# Minibinder edits against an HTH LysR-type domain-containing protein

The target is an HTH LysR-type domain-containing protein from the Bacteroidota/Chlorobiota group.

Target sequence: MPSKKNYTLKVRIWIDEDQGPFLGVGRAALLQKIGETGSITNAAKALRMSYRNAWQLVEDMNRRSALPLVEKIHGGAKGSGAVLTKEGARLVKAFATVQEEIRAHARKKISKLFPGQIG

Starting minibinder: MSPEEFLALSEEEQVEAARERAYQSNREIYEENPDSGLDEADYDANVDKMTPEELIAYMEFVLF

Folding the sequences together gives this model.
Amino acid sequence: MPSKKNYTLKVRIWIDEDQGPFLGVGRAALLQKIGETGSITNAAKALRMSYRNAWQLVEDMNRRSALPLVEKIHGGAKGSGAVLTKEGARLVKAFATVQEEIRAHARKKISKLFPGQIG
Amino acid sequence: MSPEEFLALSEEEQVEAARERAYQSNREIYEENPDSGLDEADYDANVDKMTPEELIAYMEFVLF
């Protein structure tokens, strides 16, 4: 009696630049959360990331991109915050779309090879 | 550690590296929040509960 196996498809996608990863699942999530919260500090907390690490990732992406992805907002009574730029929002949306489409396509292909066995 | 270096590790080594990175992150967060009323053990408890699968997913999130 053949034993049934429950396989899991894993697909990892990221965009490199000469110095290594530029945009991937973690960096895209950080940009998305900055857009949602208006704050690098709050985005870092939501992702269980230190502010130092989040700030370094933002600075790295901004330096290696033709257009800034995150800009600081110099506020009065509310203090400083951050905004996801139009370019940042474009890249986050584009990356999410590409990742979803590639994962869906890969799942269709592999499900034909392992009928009823992909979790 | 680079993504390539991580992916080249054995599964056991990947889990161990991911756990170390998670503790490191918690130490940084602890240092940034001196008035939280929480100590290092409070932060460590969350990492101690993570499964190998959760740790590897966390490390992939951090590296990419």

All structures and binding effects described here are computed rather than measured, and may be mistaken.

## E32V

E32V is inferior by the score to the starting design, which remains the reference. Binder Glu32, in helix 2, rests against target Ser50 and Tyr51 and hydrogen-bonds to the backbone of Tyr51 and Arg52. Valine, short and nonpolar, keeps none of these contacts, which probably explains the loss.

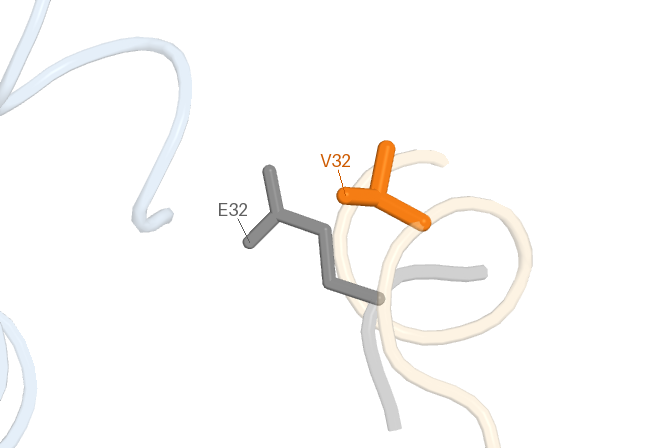
E32V, with the old binder superposed on the new pose: old side chain gray, new orange, and no target residue (otherwise blue) near enough to draw. In every panel, a dashed line is a polar contact in that particular model; the text goes by what most predictions agree on, which may be fewer bonds.

## E31Q

E31Q leaves predicted binding essentially unchanged and is not kept. Binder Glu31 only grazes target Arg52, and glutamine makes no lasting contact, so this charge appears dispensable.

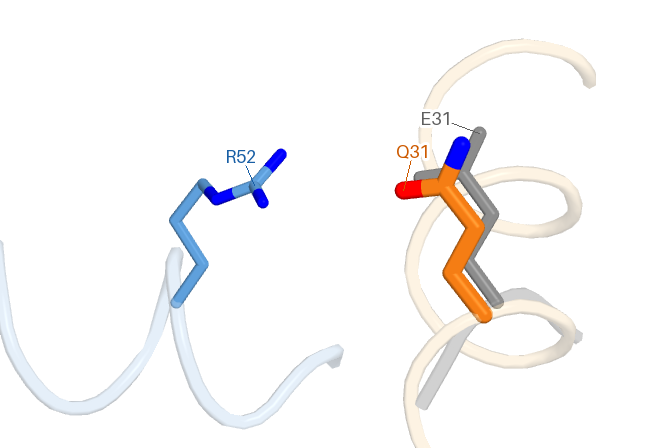
E31Q beside target Arg52.

## F64L

With F64L, predicted binding is improved, and this design becomes the reference. The binder's last residue still lies against target Trp14 and keeps its backbone hydrogen bond to Gly24, but its backbone now also bonds to Arg27. Binder Phe61 gains contact with target Met49. The smaller leucine may let the chain end settle more closely.

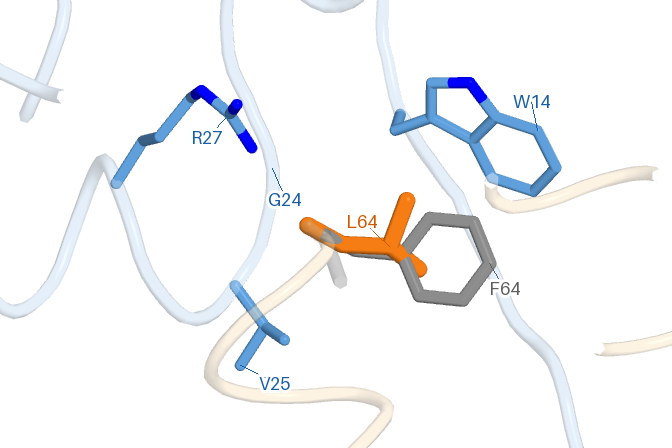
F64L with target Trp14, Gly24, Val25 and Arg27.

## E32Q/L64I

The calculation disfavors E32Q/L64I. Binder Gln32 retains only the bond to the target Tyr51 backbone. Binder Ile64 adds contact with target Pro21 but loses the Arg27 bonds, while binder Glu28 stops packing against target Arg52. Either the lost charge or isoleucine's branching near the backbone could be responsible.

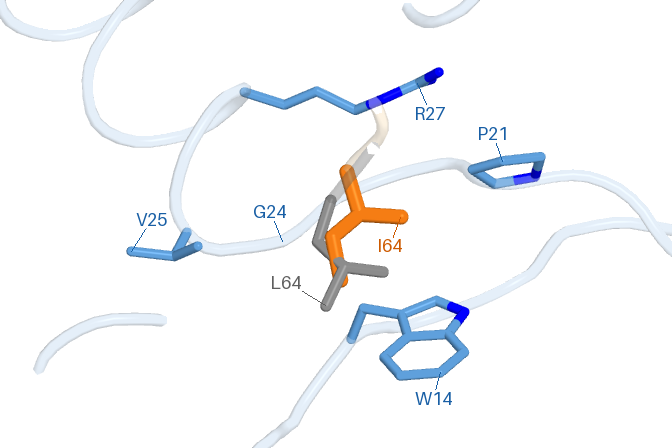
L64I with target Trp14, Pro21, Gly24 and Arg27.

## R21S/V62L/L64R

Predicted binding is greatly reduced by R21S/V62L/L64R, and the binder cannot be placed reliably. In the reference, binder Arg21 and Val62 merely brush the target, whereas Leu64 sits against target Trp14. A charge at that hydrophobic contact is a plausible cause, though it is not isolated.

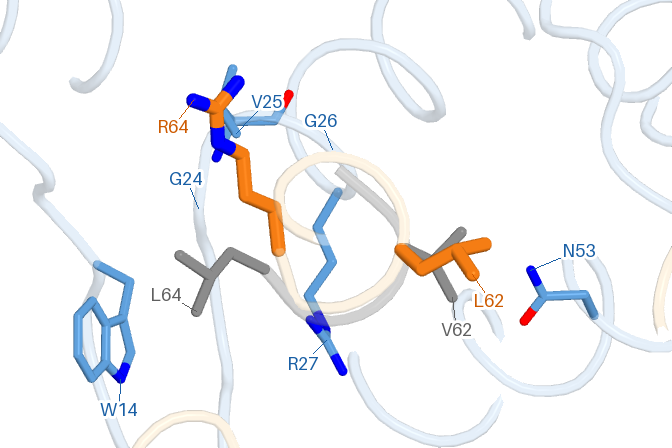
L64R and V62L superposed on the earlier pose, with target Trp14, Gly24 to Arg27, and Asn53.

## E28Q/E60Q/L63V

E28Q/E60Q/L63V is inferior to the reference by the score. The binder's new glutamines still touch their partners, but two salt bridges disappear: position 28 to target Arg52, and position 60 to target Arg12. Binder Val63 preserves the backbone bond to target Arg27, so the lost charges seem the likelier explanation.

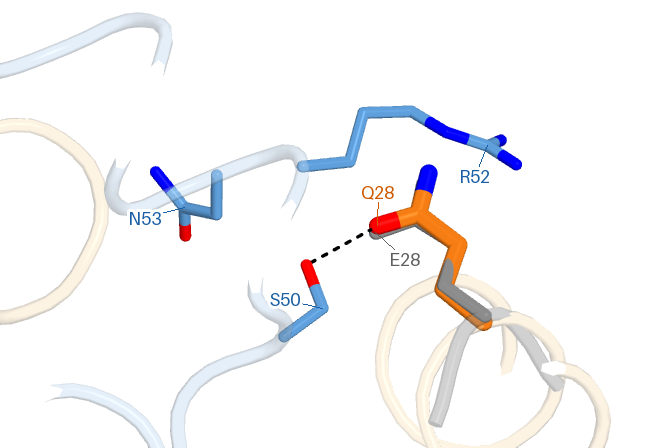
E28Q with target Ser50, Arg52 and Asn53.

## S25F

S25F reduces predicted binding. Binder Ser25, in helix 2, scarcely reaches target Ser50. Phenylalanine leans on target Asn53 instead, while binder Glu28 loses its packing against target Arg52. The bulky ring may disturb this polar patch.

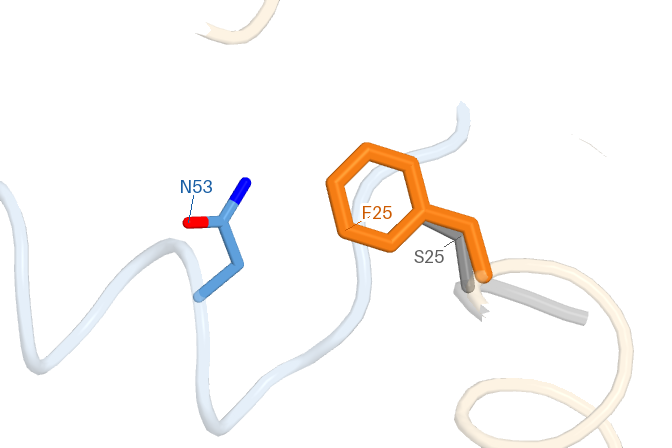
S25F beside target Asn53.

## E32Q/L63Y/L64E

E32Q/L63Y/L64E is strongly disfavored by the calculation. No dependable pose emerges, so the new contacts are unknown. Neutralizing binder Glu32 and putting an acid where binder Leu64 meets target Trp14 may both contribute; the tyrosine's part cannot be separated.

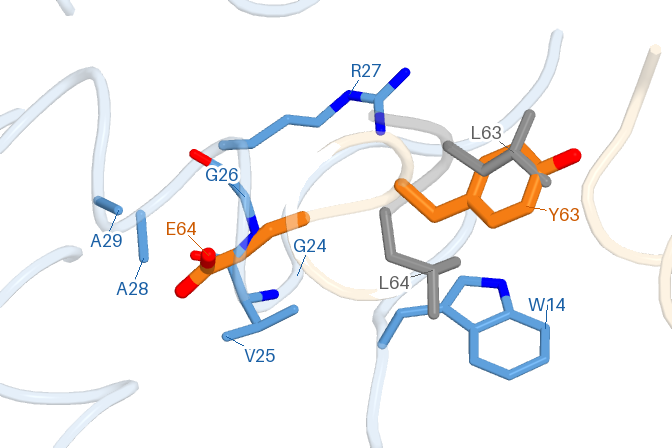
L64E and L63Y superposed on the earlier pose, with target Trp14 and Gly24 to Ala29.

## I29Q/L64Q

By the score, I29Q/L64Q is far inferior, and its placement is uncertain. In the reference, binder Ile29 covers target Met49 and Ser50, and binder Leu64 meets target Trp14. Making both side chains polar probably removes hydrophobic support at two separate sites.

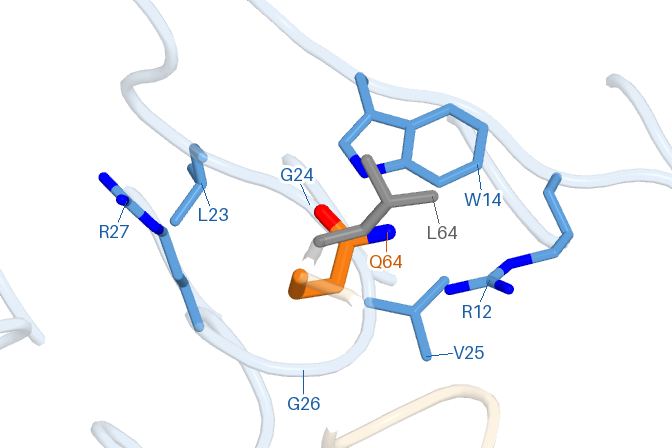
L64Q with target Arg12, Trp14 and Leu23 to Arg27.

## I29V/E60G/F61I

For I29V/E60G/F61I, predicted binding is reduced. All three binder side chains shrink: Val29 loses target Met49, Gly60 loses the salt bridge to target Arg12, and Ile61 loses target Ala29 and Met49. New contacts between binder Tyr58 and target Arg48 apparently do not compensate.

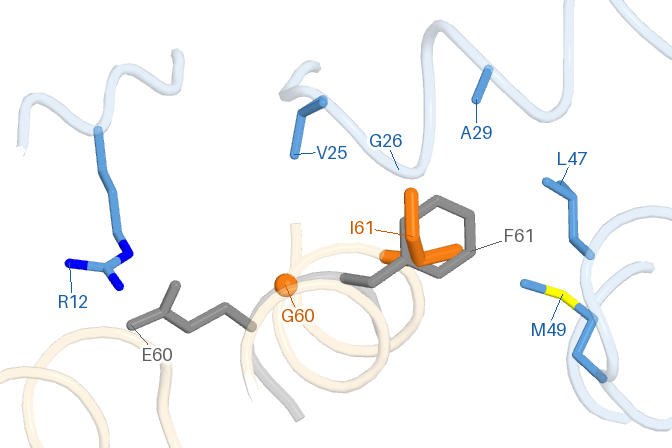
F61I and E60G with target Arg12, Gly26, Ala29, Leu47 and Met49.

## Y43F

Y43F is about level with the reference by the score and is not adopted. Neither ring at this position in binder helix 3 engages the target consistently, so the hydroxyl seems to matter little here.

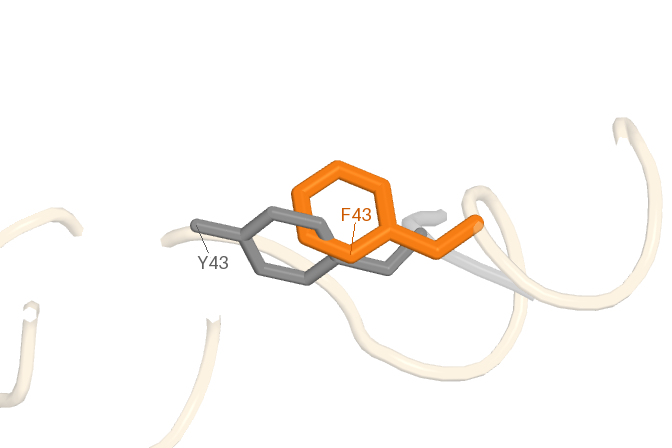
Y43F, with no target residue near enough to draw.

## E32Q/E60Q/F61L

The calculation disfavors E32Q/E60Q/F61L. Binder Gln32 again holds only the target Tyr51 backbone, binder Gln60 touches target Arg12 without a salt bridge, and binder Leu61 no longer reaches target Ala29. Any of these losses could outweigh a new bond from binder Tyr58 to the target Arg48 backbone.

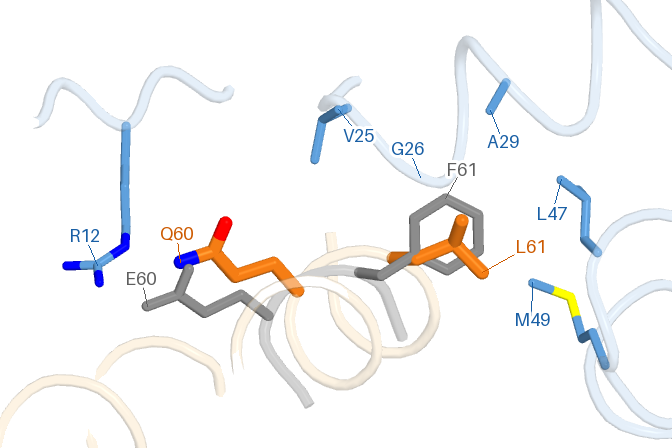
F61L and E60Q with target Arg12, Gly26, Ala29, Leu47 and Met49.

## L64H

L64H is inferior by the score. Histidine keeps leucine's contacts with target Trp14, Gly24 and Arg27, but binder Leu7 parts from target Trp14, and binder Phe61 from target Met49. The more polar ring may support the surrounding hydrophobic packing less well.

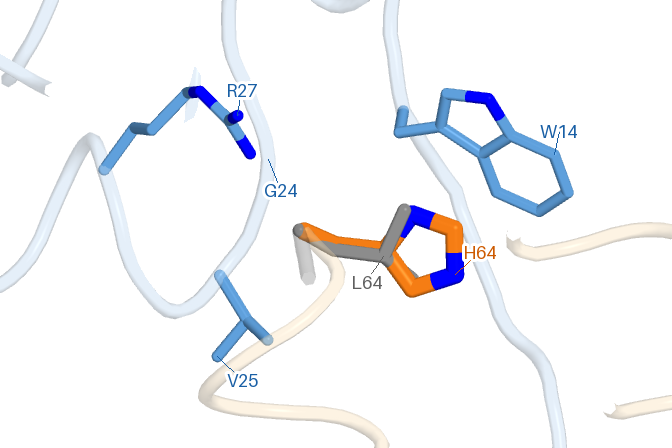
L64H with target Trp14, Gly24, Val25 and Arg27.

## E60D/V62Q

E60D/V62Q is favored by the calculation, and both helix 4 edits join F64L in the reference. The shorter binder Asp60 gives up packing against target Arg12 but preserves the salt bridge. Where binder Val62 only skimmed target Asn53 and Leu57, glutamine hydrogen-bonds to Asn53 through both side chain and backbone. These bonds plausibly supply the gain, although neither edit is tested alone.

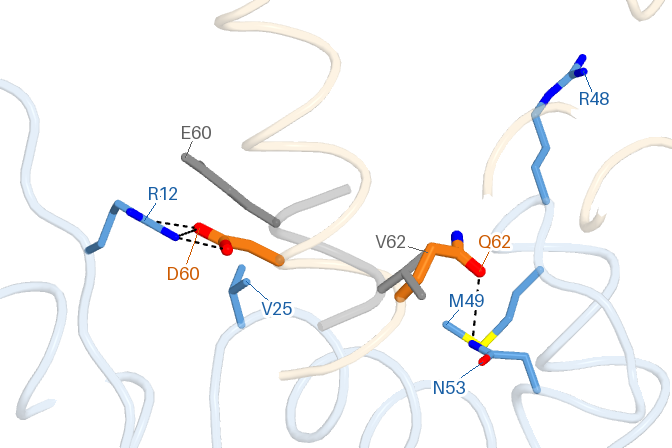
V62Q and E60D with target Arg12, Val25, Arg48, Met49 and Asn53.

## S25Q/E32M

With S25Q/E32M, predicted binding is sharply reduced. Binder Gln25 gains a bond to the target Arg48 backbone, but binder Met32 loses all of glutamate's contacts with target Ser50 to Arg52. The parallel with E32V suggests position 32 as the main cause, without clearing S25Q.

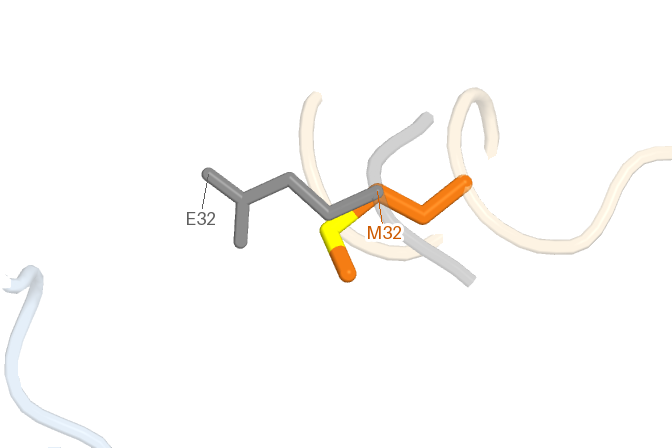
E32M, with the old binder superposed on the new pose and no target residue near enough to draw.

## Y58W/F61S/L64F

Y58W/F61S/L64F leaves predicted binding roughly unchanged, and the reference stands. Binder Ser61 largely vacates the patch formed by target Val25, Gly26, Ala29, Leu47 and Met49, and binder Phe64 loses target Pro21. However, binder Trp58 now lies against target Arg48 and bonds to its backbone, while binder Gln62 bonds to the target Leu47 backbone. Gains and losses may cancel.

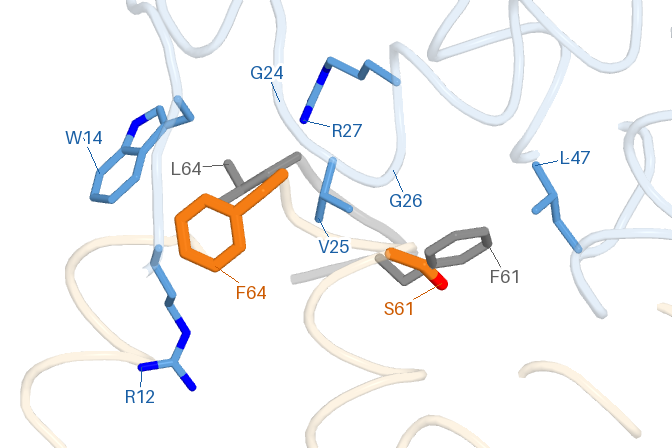
L64F and F61S with target Arg12, Trp14, Gly24 to Arg27, and Leu47.

## Y43F/N46D/L64F

The calculation strongly disfavors Y43F/N46D/L64F. Binder positions 43 and 46 have no persistent target contact before or after. Binder Phe64 gains target Arg12 but loses Pro21 and the Arg27 backbone bond, and the salt bridge from binder Glu53 to target Lys10 disappears. Reversing F64L probably contributes, but may not explain so large a drop.

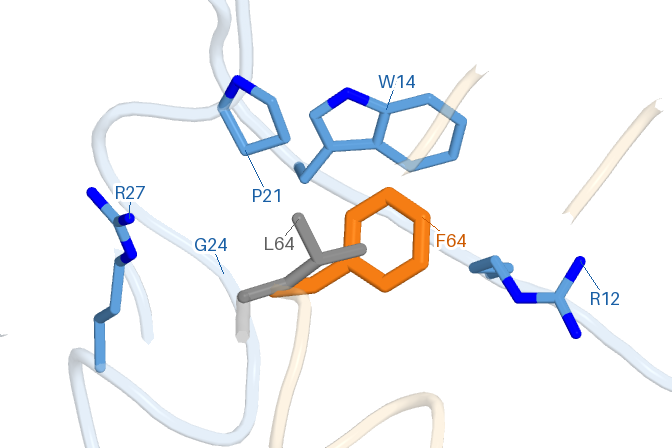
L64F with target Arg12, Trp14, Pro21, Gly24 and Arg27.

## L38F/D42E/N46D

L38F/D42E/N46D is superior by the score and becomes the reference. Binder positions 38, in a loop, and 42, in helix 3, still make no stable target contact, while binder Asp46 just reaches target Arg48. Charge attraction is conceivable, but the contacts do not explain the improvement.

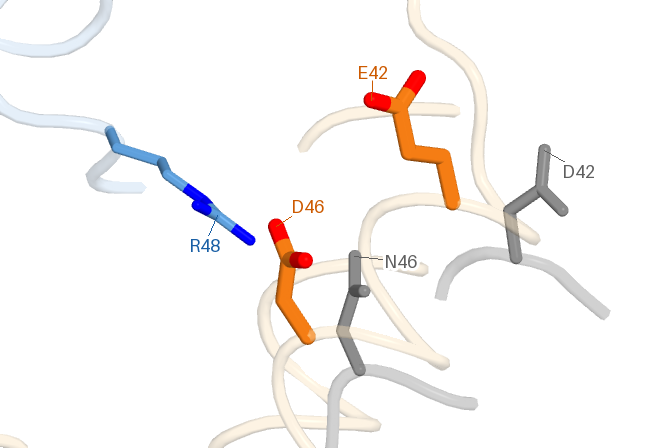
N46D and D42E with target Arg48.

## The resulting design and the target's preferences

The best design carries L38F/D42E/N46D/E60D/V62Q/F64L. Its predicted binding is greatly improved over the start, and its interface is modelled with confidence.

Final sequence: MSPEEFLALSEEEQVEAARERAYQSNREIYEENPDSGFDEAEYDADVDKMTPEELIAYMDFQLL

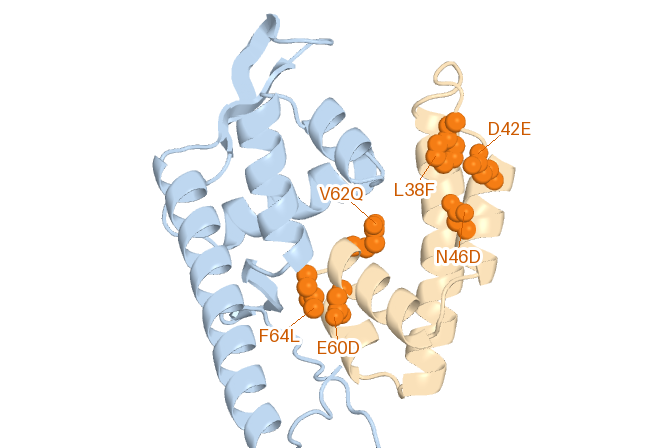
The final complex, with the target pale blue, the binder pale orange and side chains that differ from the start as orange spheres.

In binder helix 2, the predictions favor Glu32, whose carboxylate can accept hydrogen bonds from the target backbone at Tyr51 and Arg52; every design replacing it fares worse. Combined edits also suggest keeping a hydrophobic Ile29 against target Met49 and an acid at binder position 28 near target Arg52.

At the binder's C-terminal end, the predictions favor Leu64 against target Trp14, with its backbone bonded to the target around Arg27. They also support, less directly, an acid at position 60 for target Arg12 and glutamine at 62 for target Asn53. Binder Phe61 covers the hydrophobic patch around target Leu47, although serine is tolerated in a design that also carries Trp58.

The predictions argue against nonpolar residues at binder position 32, charged or polar residues at 64, a bulky ring at 25, and neutralizing the acids that pair with target arginines.